A lysine in a loop of the target, a bacterial HTH cro/C1-type domain-containing protein, sits where the heavy and light chains of this antibody Fv meet. Around it lie helices bearing both nonpolar and charged side chains.

Target sequence: MTVSETKPSSRMKVAENVRVLRMAMGVSQEALALKAGFHRTYVSQVEREMVNLTVDNLDKLARALKVDSARLLAIPRKKKEKASP

Starting antibody: VH: EVQLQESGPSLVKPSQTLSLTCSVTGDLIIRYLWSWIRKFPGNKLEYMGYINIYGETDYHPSLKSRISITRDTSKNQYYLQLNSVTTEDTATYYCARGNLNYWGQGTSVTVSS VL: DIVLTQSPATLSVTPGDSVSLSCRASQSVGKDLHWYQQKSHESPRLLIKYANELESGIPSRFSGSGSGTDFTLSINSVETEDFGMYFCQQDLNYIATFGGGTKLEIK

Structure prediction before any mutation:
């Protein structure tokens, strides 16, 4: 069985970057949602790739995460490869 | 268990540069956002600035012209440099992790001739 | 800058009293307001996060309330270990700010 490699979508990049940065701040998904001015489940939905973010909502997340908004669309600084059994 | 410990001189002369180190054990500094805070005589706290996981910084507006926060990920340390100090910079300096739940013990710095 | 104004500056009480400490923000911080205790010769200790969430390990006699600009820390039946400084802190944007503190002291 071959696994095809796909380029990460913008939703996937945002989901991974938000999760990493949120964990780097030590805040829960609900706490980050509150800080950024969203409903308590919004960040969970973002991290599960369930929402199509507006540019303004991306800016709100970036501000709350203390990064430039471009960082949320960047390839993560260090990719982790899955270890083969 | 994460532990933070500040180190540096306890006495600095006016016009010199204050340099402090925060040594972190129990986790990797590249995983978190890190902050410097100081407490003045009279118990006033001031948030000085942070360094994020990308090494980007932002600082209190009153300090931007003379502050620098840097890190050395190989030593698991991050640093405060405050240039051109005056007696008004006399304070206890703390390092802290992201959500300010983990603080160092603090180091007392006196600026005096 | 978001200015946090704490009142009173000093509060003198007898153990067993119940007290409330005030923090007022110069503009709305929503619920991004946190409370710290600092005893002599110790580092600040987080008590309440996000206005009303008790930090793990903090006694239930502590509670917080408020949103927007007006916030209150309440201590039900003050104990001798509760005397010290109390600070509010907001972290809505990039740079946090602290209130000037309230000293809780024995009458």
């Amino acid at each position: 069985m071959t696994v095809s490699e796909t380029k990460p979508s913008s939703r996937m990049k945002v989901a991974e970057n938000v999760r990493v940065l949120r964990m780097a701040m030590g805040v829960s998904q609900e706490a980050l949602a509150l800080k950024a001015g969203f409903h308590r489940t919004y960040v969970s939905q973002v991290e599960r790739e369930m929402v199509n973010l507006t540019v303004d909502n991306l800016d709100k997340l970036a501000r709350a995460l203390k990064v430039d908004s471009a960082r949320l669309l960047a390839i993560p600084r260090k990719k982790k490869e899955k270890a083969s059994p | 268990e994460v532990q933070l410990q500040e180190s540096g001189p306890s006495l600095v002369k006016p016009s010199q540069t204050l340099s402090l180190t925060c040594s972190v054990t129990g986790d990797l500094i590249i995983r978190y956002l890190w902050s410097w805070i100081r407490k003045f005589p009279g118990n006033k706290l001031e948030y000085m600035g942070y360094i994020n996981i990308y090494g980007e910084t932002d600082y209190h507006p009153s300090l931007k012209s003379r502050i620098s926060i840097t890190r050395d990920t190989s030593k698991n340390q991050y640093y405060l440099q405050l240039n051109s100090v005056t007696t008004e910079d006399t304070a206890t300096y703390y390092c802290a992790r992201g959500n300010l739940n983990y603080w160092g013990q603090g180091t007392s710095v006196t600026v005096s001739s | 800058d978001i200015v946090l104004t704490q009142s009173p500056a000093t509060l003198s009480v007898t153990p067993g009293d119940s007290v409330s400490l005030s923090c007022r923000a110069s503009q709305s911080v929503g619920k991004d307001l946190h409370w710290y205790q600092q005893k002599s010769h110790e580092s600040p200790r987080l008590l309440i996060k996000y206005a009303n969430e008790l930090e793990s390990g903090i006694p239930s006699r502590f509670s917080g309330s408020g949103s927007g600009t007006d916030f209150t820390l309440s201590i039900n039946s003050v104990e001798t270990e509760d005397f010290g400084m109390y600070f509010c802190q907001q972290d809505l944007n990039y740079i946090a700010t602290f209130g000037g503190g309230t000293k809780l002291e024995i009458k």

All structures and binding effects here are computed, and none has been measured. Antibody residues carry H: or L: for the heavy or light chain, target residues have no prefix, and numbering is sequential along each chain. The lysine is Lys66. Each variant is built on and compared with the template, the best design so far.

Would H:L33I/H:Y54H/L:Y50H hurt how the antibody sticks to the target? Yes, it is predicted to hurt badly. In the template, H:Leu33 rests against Lys66, L:Tyr50 against Ala31, and H:Tyr54 against Leu21, Val67, Arg71 and Arg77. Smaller, more polar histidines may cover these surfaces poorly, but the variant cannot be placed reliably, so the cause is uncertain.

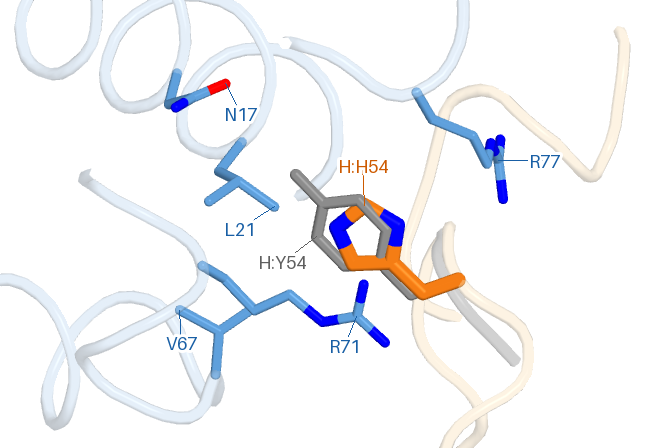
H:Y54H overlaid on the template's pose near Leu21, Val67 and Arg71, with the old side chain gray, the new one orange and target residues blue. In every panel, a dashed line is a polar contact in that particular model; the discussion ignores those that don't recur across predictions.

If L:D32E were built, would it beat the template? Probably not; they are predicted to be even. L:Asp32 in CDR-L1 forms a salt bridge with Lys35. The longer glutamate keeps it and adds some packing, which suggests that either acid suits this lysine.

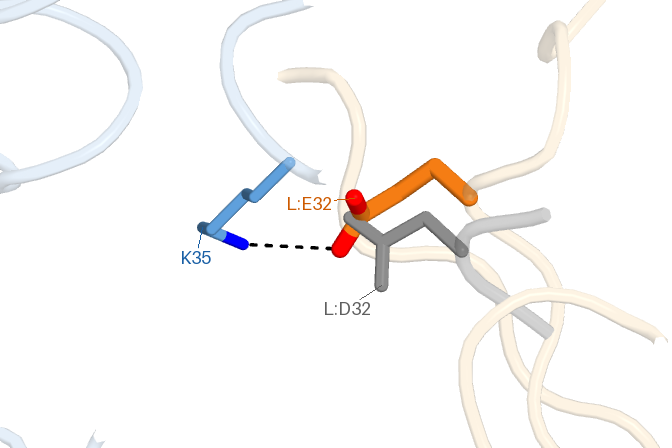
L:D32E beside Lys35.

Does H:N52W/H:N99F/L:Y94W reduce affinity? Yes, the predicted drop is large. H:Asn52 and L:Tyr94 hydrogen-bond to the backbone of Lys66, and H:Asn99 to that of Met25 and Gly26. Larger rings so close to the target's main chain may not fit, though no trustworthy pose emerges to show this.

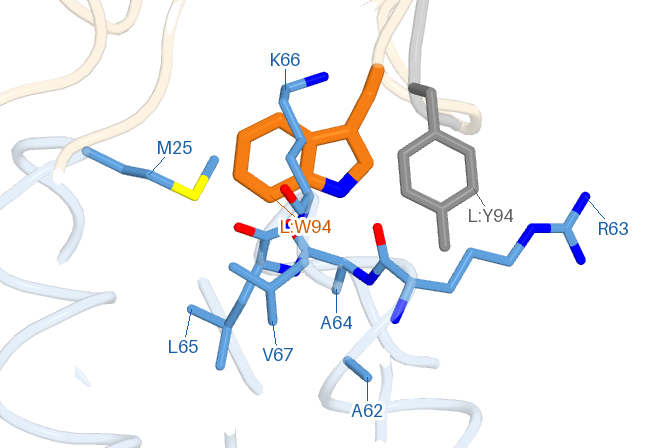
L:Y94W overlaid on the template's pose near Arg63 and Lys66.

What is the effect of H:I30V/H:L33M/H:Y50G? It is neutral, with predicted binding about unaltered. Position H:30 stays out of steady contact. H:Met33 keeps the backbone hydrogen bond to Ala24 and packs against Met25 instead of Lys66. Glycine gives up the packing of H:Tyr50 on Lys66, and two hydrogen bonds to that lysine's backbone also vanish. The new nonpolar contact may offset these losses.

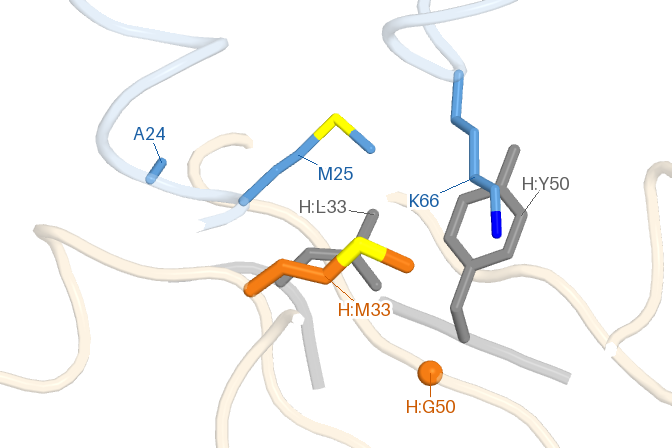
H:L33M/H:Y50G with Ala24, Met25 and Lys66.

Would L:E55D/L:N93E/L:Y94F weaken binding? No, the prediction shows no real effect. Neither acid at L:55 contacts the target consistently. L:Glu93 only grazes Lys66, losing the backbone hydrogen bond of L:Asn93. L:Phe94 stops packing on Lys66 but keeps the Arg63 contact and its own backbone hydrogen bond, so the tyrosine hydroxyl seems dispensable.

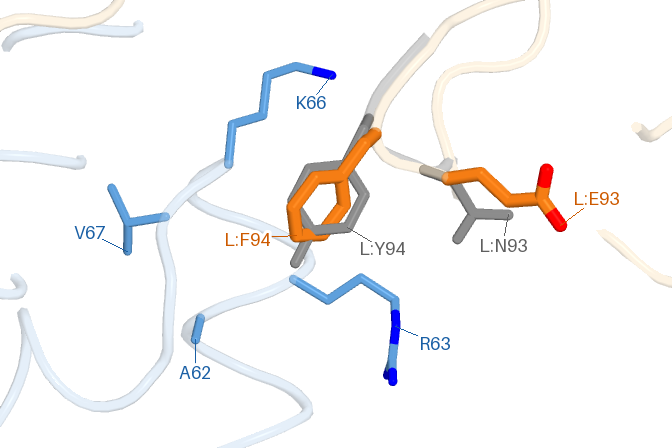
L:Y94F/L:N93E near Arg63 and Lys66.

Would H:R31H/H:Y50R/H:I53L outdo the template? Probably not; it is predicted to fall far short. H:Arg31 merely brushes Ala24, while H:Tyr50 lies against Lys66 and H:Ile53 against Leu21. Arginine could repel the lysine, and leucine's different branching could spoil the fit, but without a dependable pose both remain conjecture.

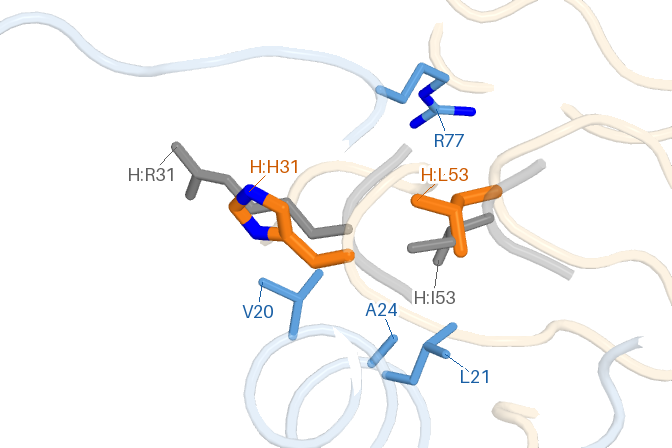
H:I53L/H:R31H overlaid on the template's pose near Leu21 and Ala24.

Does H:Y54F lower affinity? No, predicted affinity stays about as it is. Phenylalanine in CDR-H2 loses the tyrosine's contact with Arg77 but still covers Leu21, Val67 and Arg71. Elsewhere, L:Tyr94 lets go of Arg63 and Lys66, and L:Asn93 takes up Arg63. The ring appears to matter more than the hydroxyl.

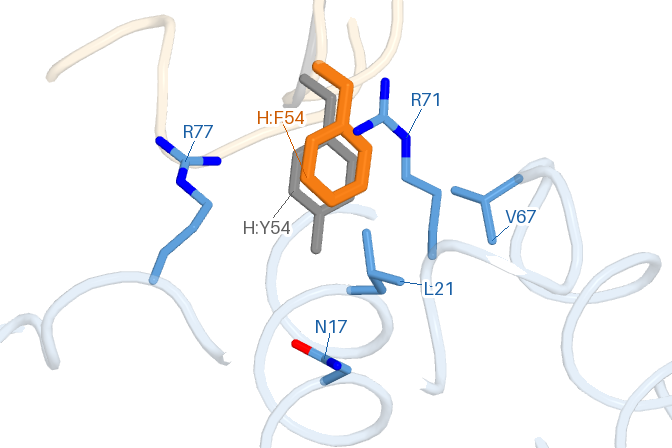
H:Y54F among Leu21, Val67, Arg71 and Arg77.

How does H:L28S/H:R31N/L:N93S affect binding? Unfavourably: predicted binding suffers greatly, and the pose becomes uncertain. H:Leu28 has no steady target contact, H:Arg31 has little, and L:Asn93 bonds to Lys66 through its backbone. These contacts do not explain such a loss. One possibility is that the heavy-chain replacements disturb the shape of CDR-H1.

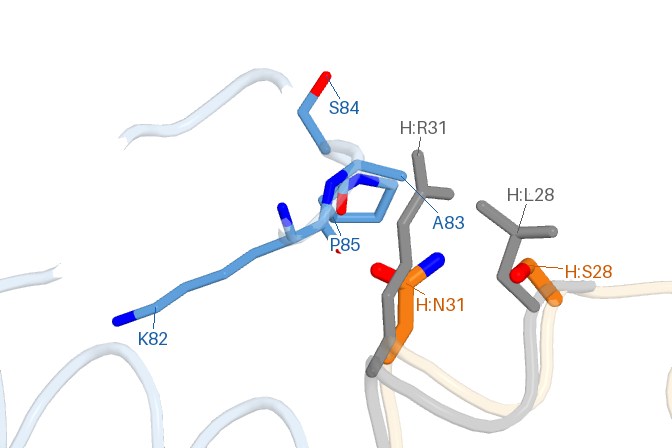
H:R31N/H:L28S with the target's Lys82, Ala83, Ser84 and Pro85.

Would H:Y50L/H:Y54K/L:L92Y hurt binding? Yes, severely, according to the prediction. The variant removes the ring beside Lys66, enlarges a residue that skims Lys35, and puts a positive charge at H:54, near Arg71 and Arg77. Repulsion there is plausible, but no reliable complex is available to separate the three effects.

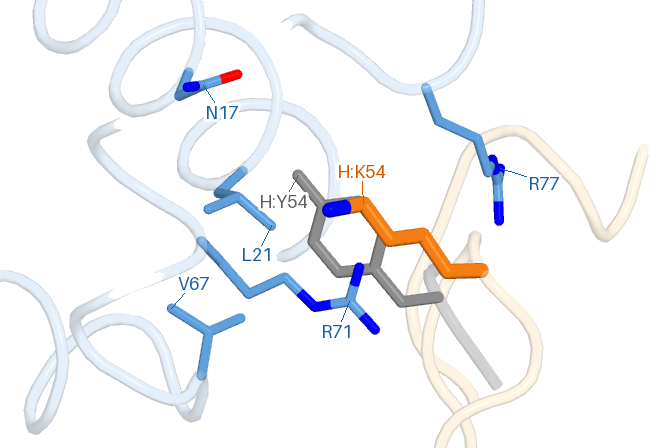
H:Y54K overlaid on the template's pose near Leu21, Arg71 and Arg77.

If H:Y54E were made, would it beat the template? Probably not; it is predicted to fall short. Glutamate forms salt bridges with Arg71 and Arg77, but gives up the ring's packing on Leu21 and Val67, and H:Glu56 loses its own bridge to Arg71. Exposed charge pairs apparently cannot repay the lost nonpolar cover.

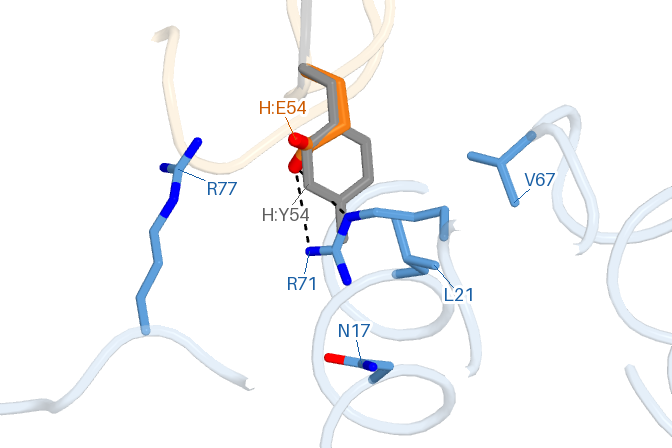
H:Y54E with Leu21, Val67, Arg71 and Arg77.

Does H:L33Y reduce affinity? No, it raises predicted affinity, and this variant becomes the template. Leucine at this CDR-H1 position packs only on Lys66. Tyrosine instead reaches Leu21, Ala24, Met25 and Leu65, keeps the backbone bond to Ala24, and adds a hydrogen bond to the backbone of Leu65. Filling this nonpolar patch while satisfying a polar group probably explains the gain, which comes even though L:Tyr94 loses its contacts.

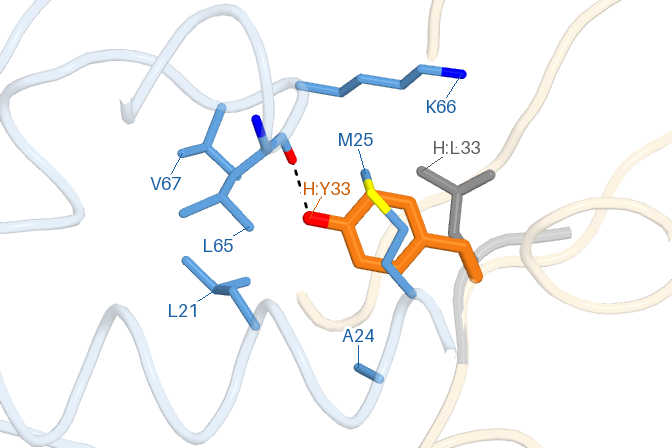
H:L33Y among Leu21, Ala24, Met25 and Leu65.

What does H:I53W do to binding? The effect is strongly unfavourable, with predicted binding much weaker and no credible pose. H:Ile53 packs on Leu21, which H:Tyr33 and H:Tyr54 also touch. Tryptophan is probably too bulky for that shared space.

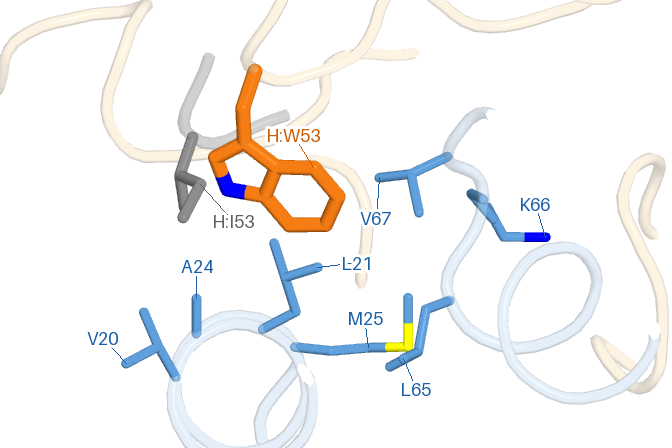
H:I53W with Val20, Leu21 and Ala24.

Would H:N99I/L:Y50I/L:N93S hurt binding? No, it is predicted to help, and all three replacements enter the template. In CDR-H3, H:Ile99 trades the asparagine's hydrogen bond to Gly26 for packing on Met25 and Val27 and a backbone bond to Met25. L:Ile50 touches Leu34 as well as Ala31. L:Ser93 gives up Arg63 and hardly reaches Lys66, while L:Tyr94 regains both. Better nonpolar matching is a likely reason, though no single replacement can be credited.

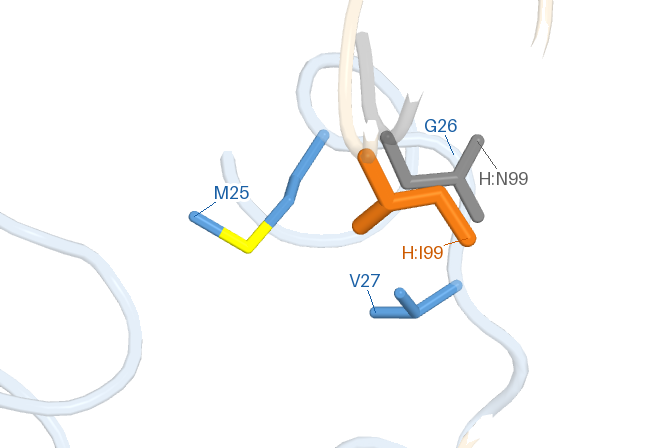
H:N99I beside Met25, Gly26 and Val27.

Would H:Y32I/L:I50N/L:D91S outperform the template? Probably not; its predicted binding is weaker. H:Ile32 only grazes Met23 and Ala24, where tyrosine packed on Ala24. L:Asn50 loses Leu34 and most contact with Ala31. L:Ser91 keeps the backbone bond to Lys35 but cannot form the aspartate's salt bridges to Lys35 and Lys66. H:Ile99 also slips off Val27. Any of these losses could contribute.

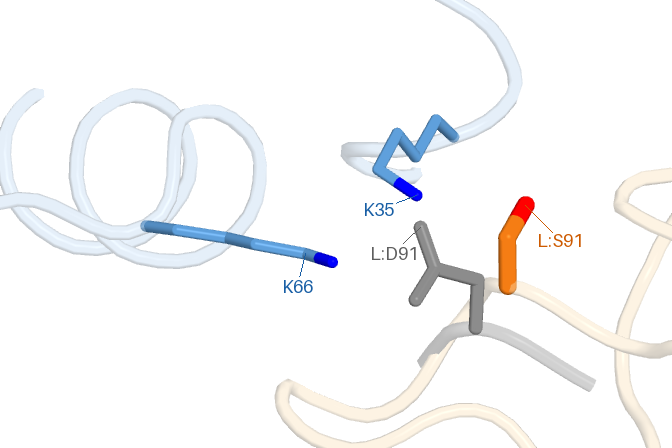
L:D91S with Lys35 and Lys66.

Does H:Y50R/H:I99Q/L:S93D reduce affinity? Yes, it lowers predicted affinity. H:Arg50 still packs on Lys66, H:Gln99 keeps the isoleucine's contacts, and L:Asp93 gains a backbone bond to Lys66, although L:Tyr94 loses its own along with its Arg63 contact. With so much retained, the cost may lie in chemistry: a positive charge beside a lysine, and a polar amide against Met25 and Val27.

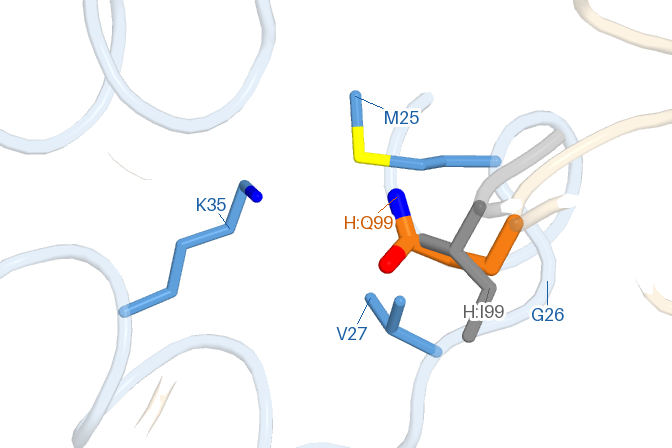
H:I99Q near Met25, Gly26 and Val27.

The best design overall carries H:L33Y/H:N99I/L:Y50I/L:N93S. It is predicted to bind far better than the starting antibody, with a confidently modelled interface.

Final antibody: VH: EVQLQESGPSLVKPSQTLSLTCSVTGDLIIRYYWSWIRKFPGNKLEYMGYINIYGETDYHPSLKSRISITRDTSKNQYYLQLNSVTTEDTATYYCARGILNYWGQGTSVTVSS VL: DIVLTQSPATLSVTPGDSVSLSCRASQSVGKDLHWYQQKSHESPRLLIKIANELESGIPSRFSGSGSGTDFTLSINSVETEDFGMYFCQQDLSYIATFGGGTKLEIK

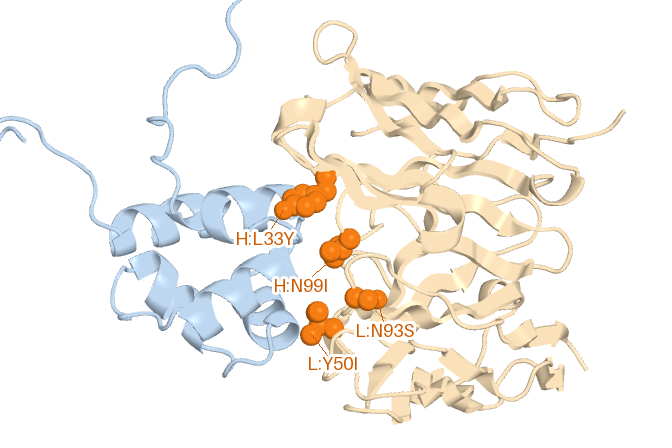
The final complex, with the target pale blue, the antibody pale orange and side chains that differ from the start as orange spheres.

The predictions favor a binder that covers this target's nonpolar surface and meets the surrounding basic residues with acids. The clearest preference is for tyrosine at H:33, spanning Leu21, Ala24, Met25 and Leu65. Beside it, H:54 suits tyrosine or phenylalanine over Leu21 and Val67, and H:53 suits a compact isoleucine. Evidence from combined replacements supports isoleucine at H:99 against Met25 and Val27, isoleucine at L:50 against Ala31 and Leu34, and tyrosine at H:32 against Ala24. The modelled salt bridges come from either acid at L:32 with Lys35, L:Asp91 with Lys35 and Lys66, and H:Glu56 with Arg71.

The predictions argue against tryptophan at H:53 and against trading the H:54 ring for a charge, even a complementary one. More tentatively, they discourage arginine at H:50 beside Lys66, polar side chains at H:99 and L:50, and removing the acid at L:91.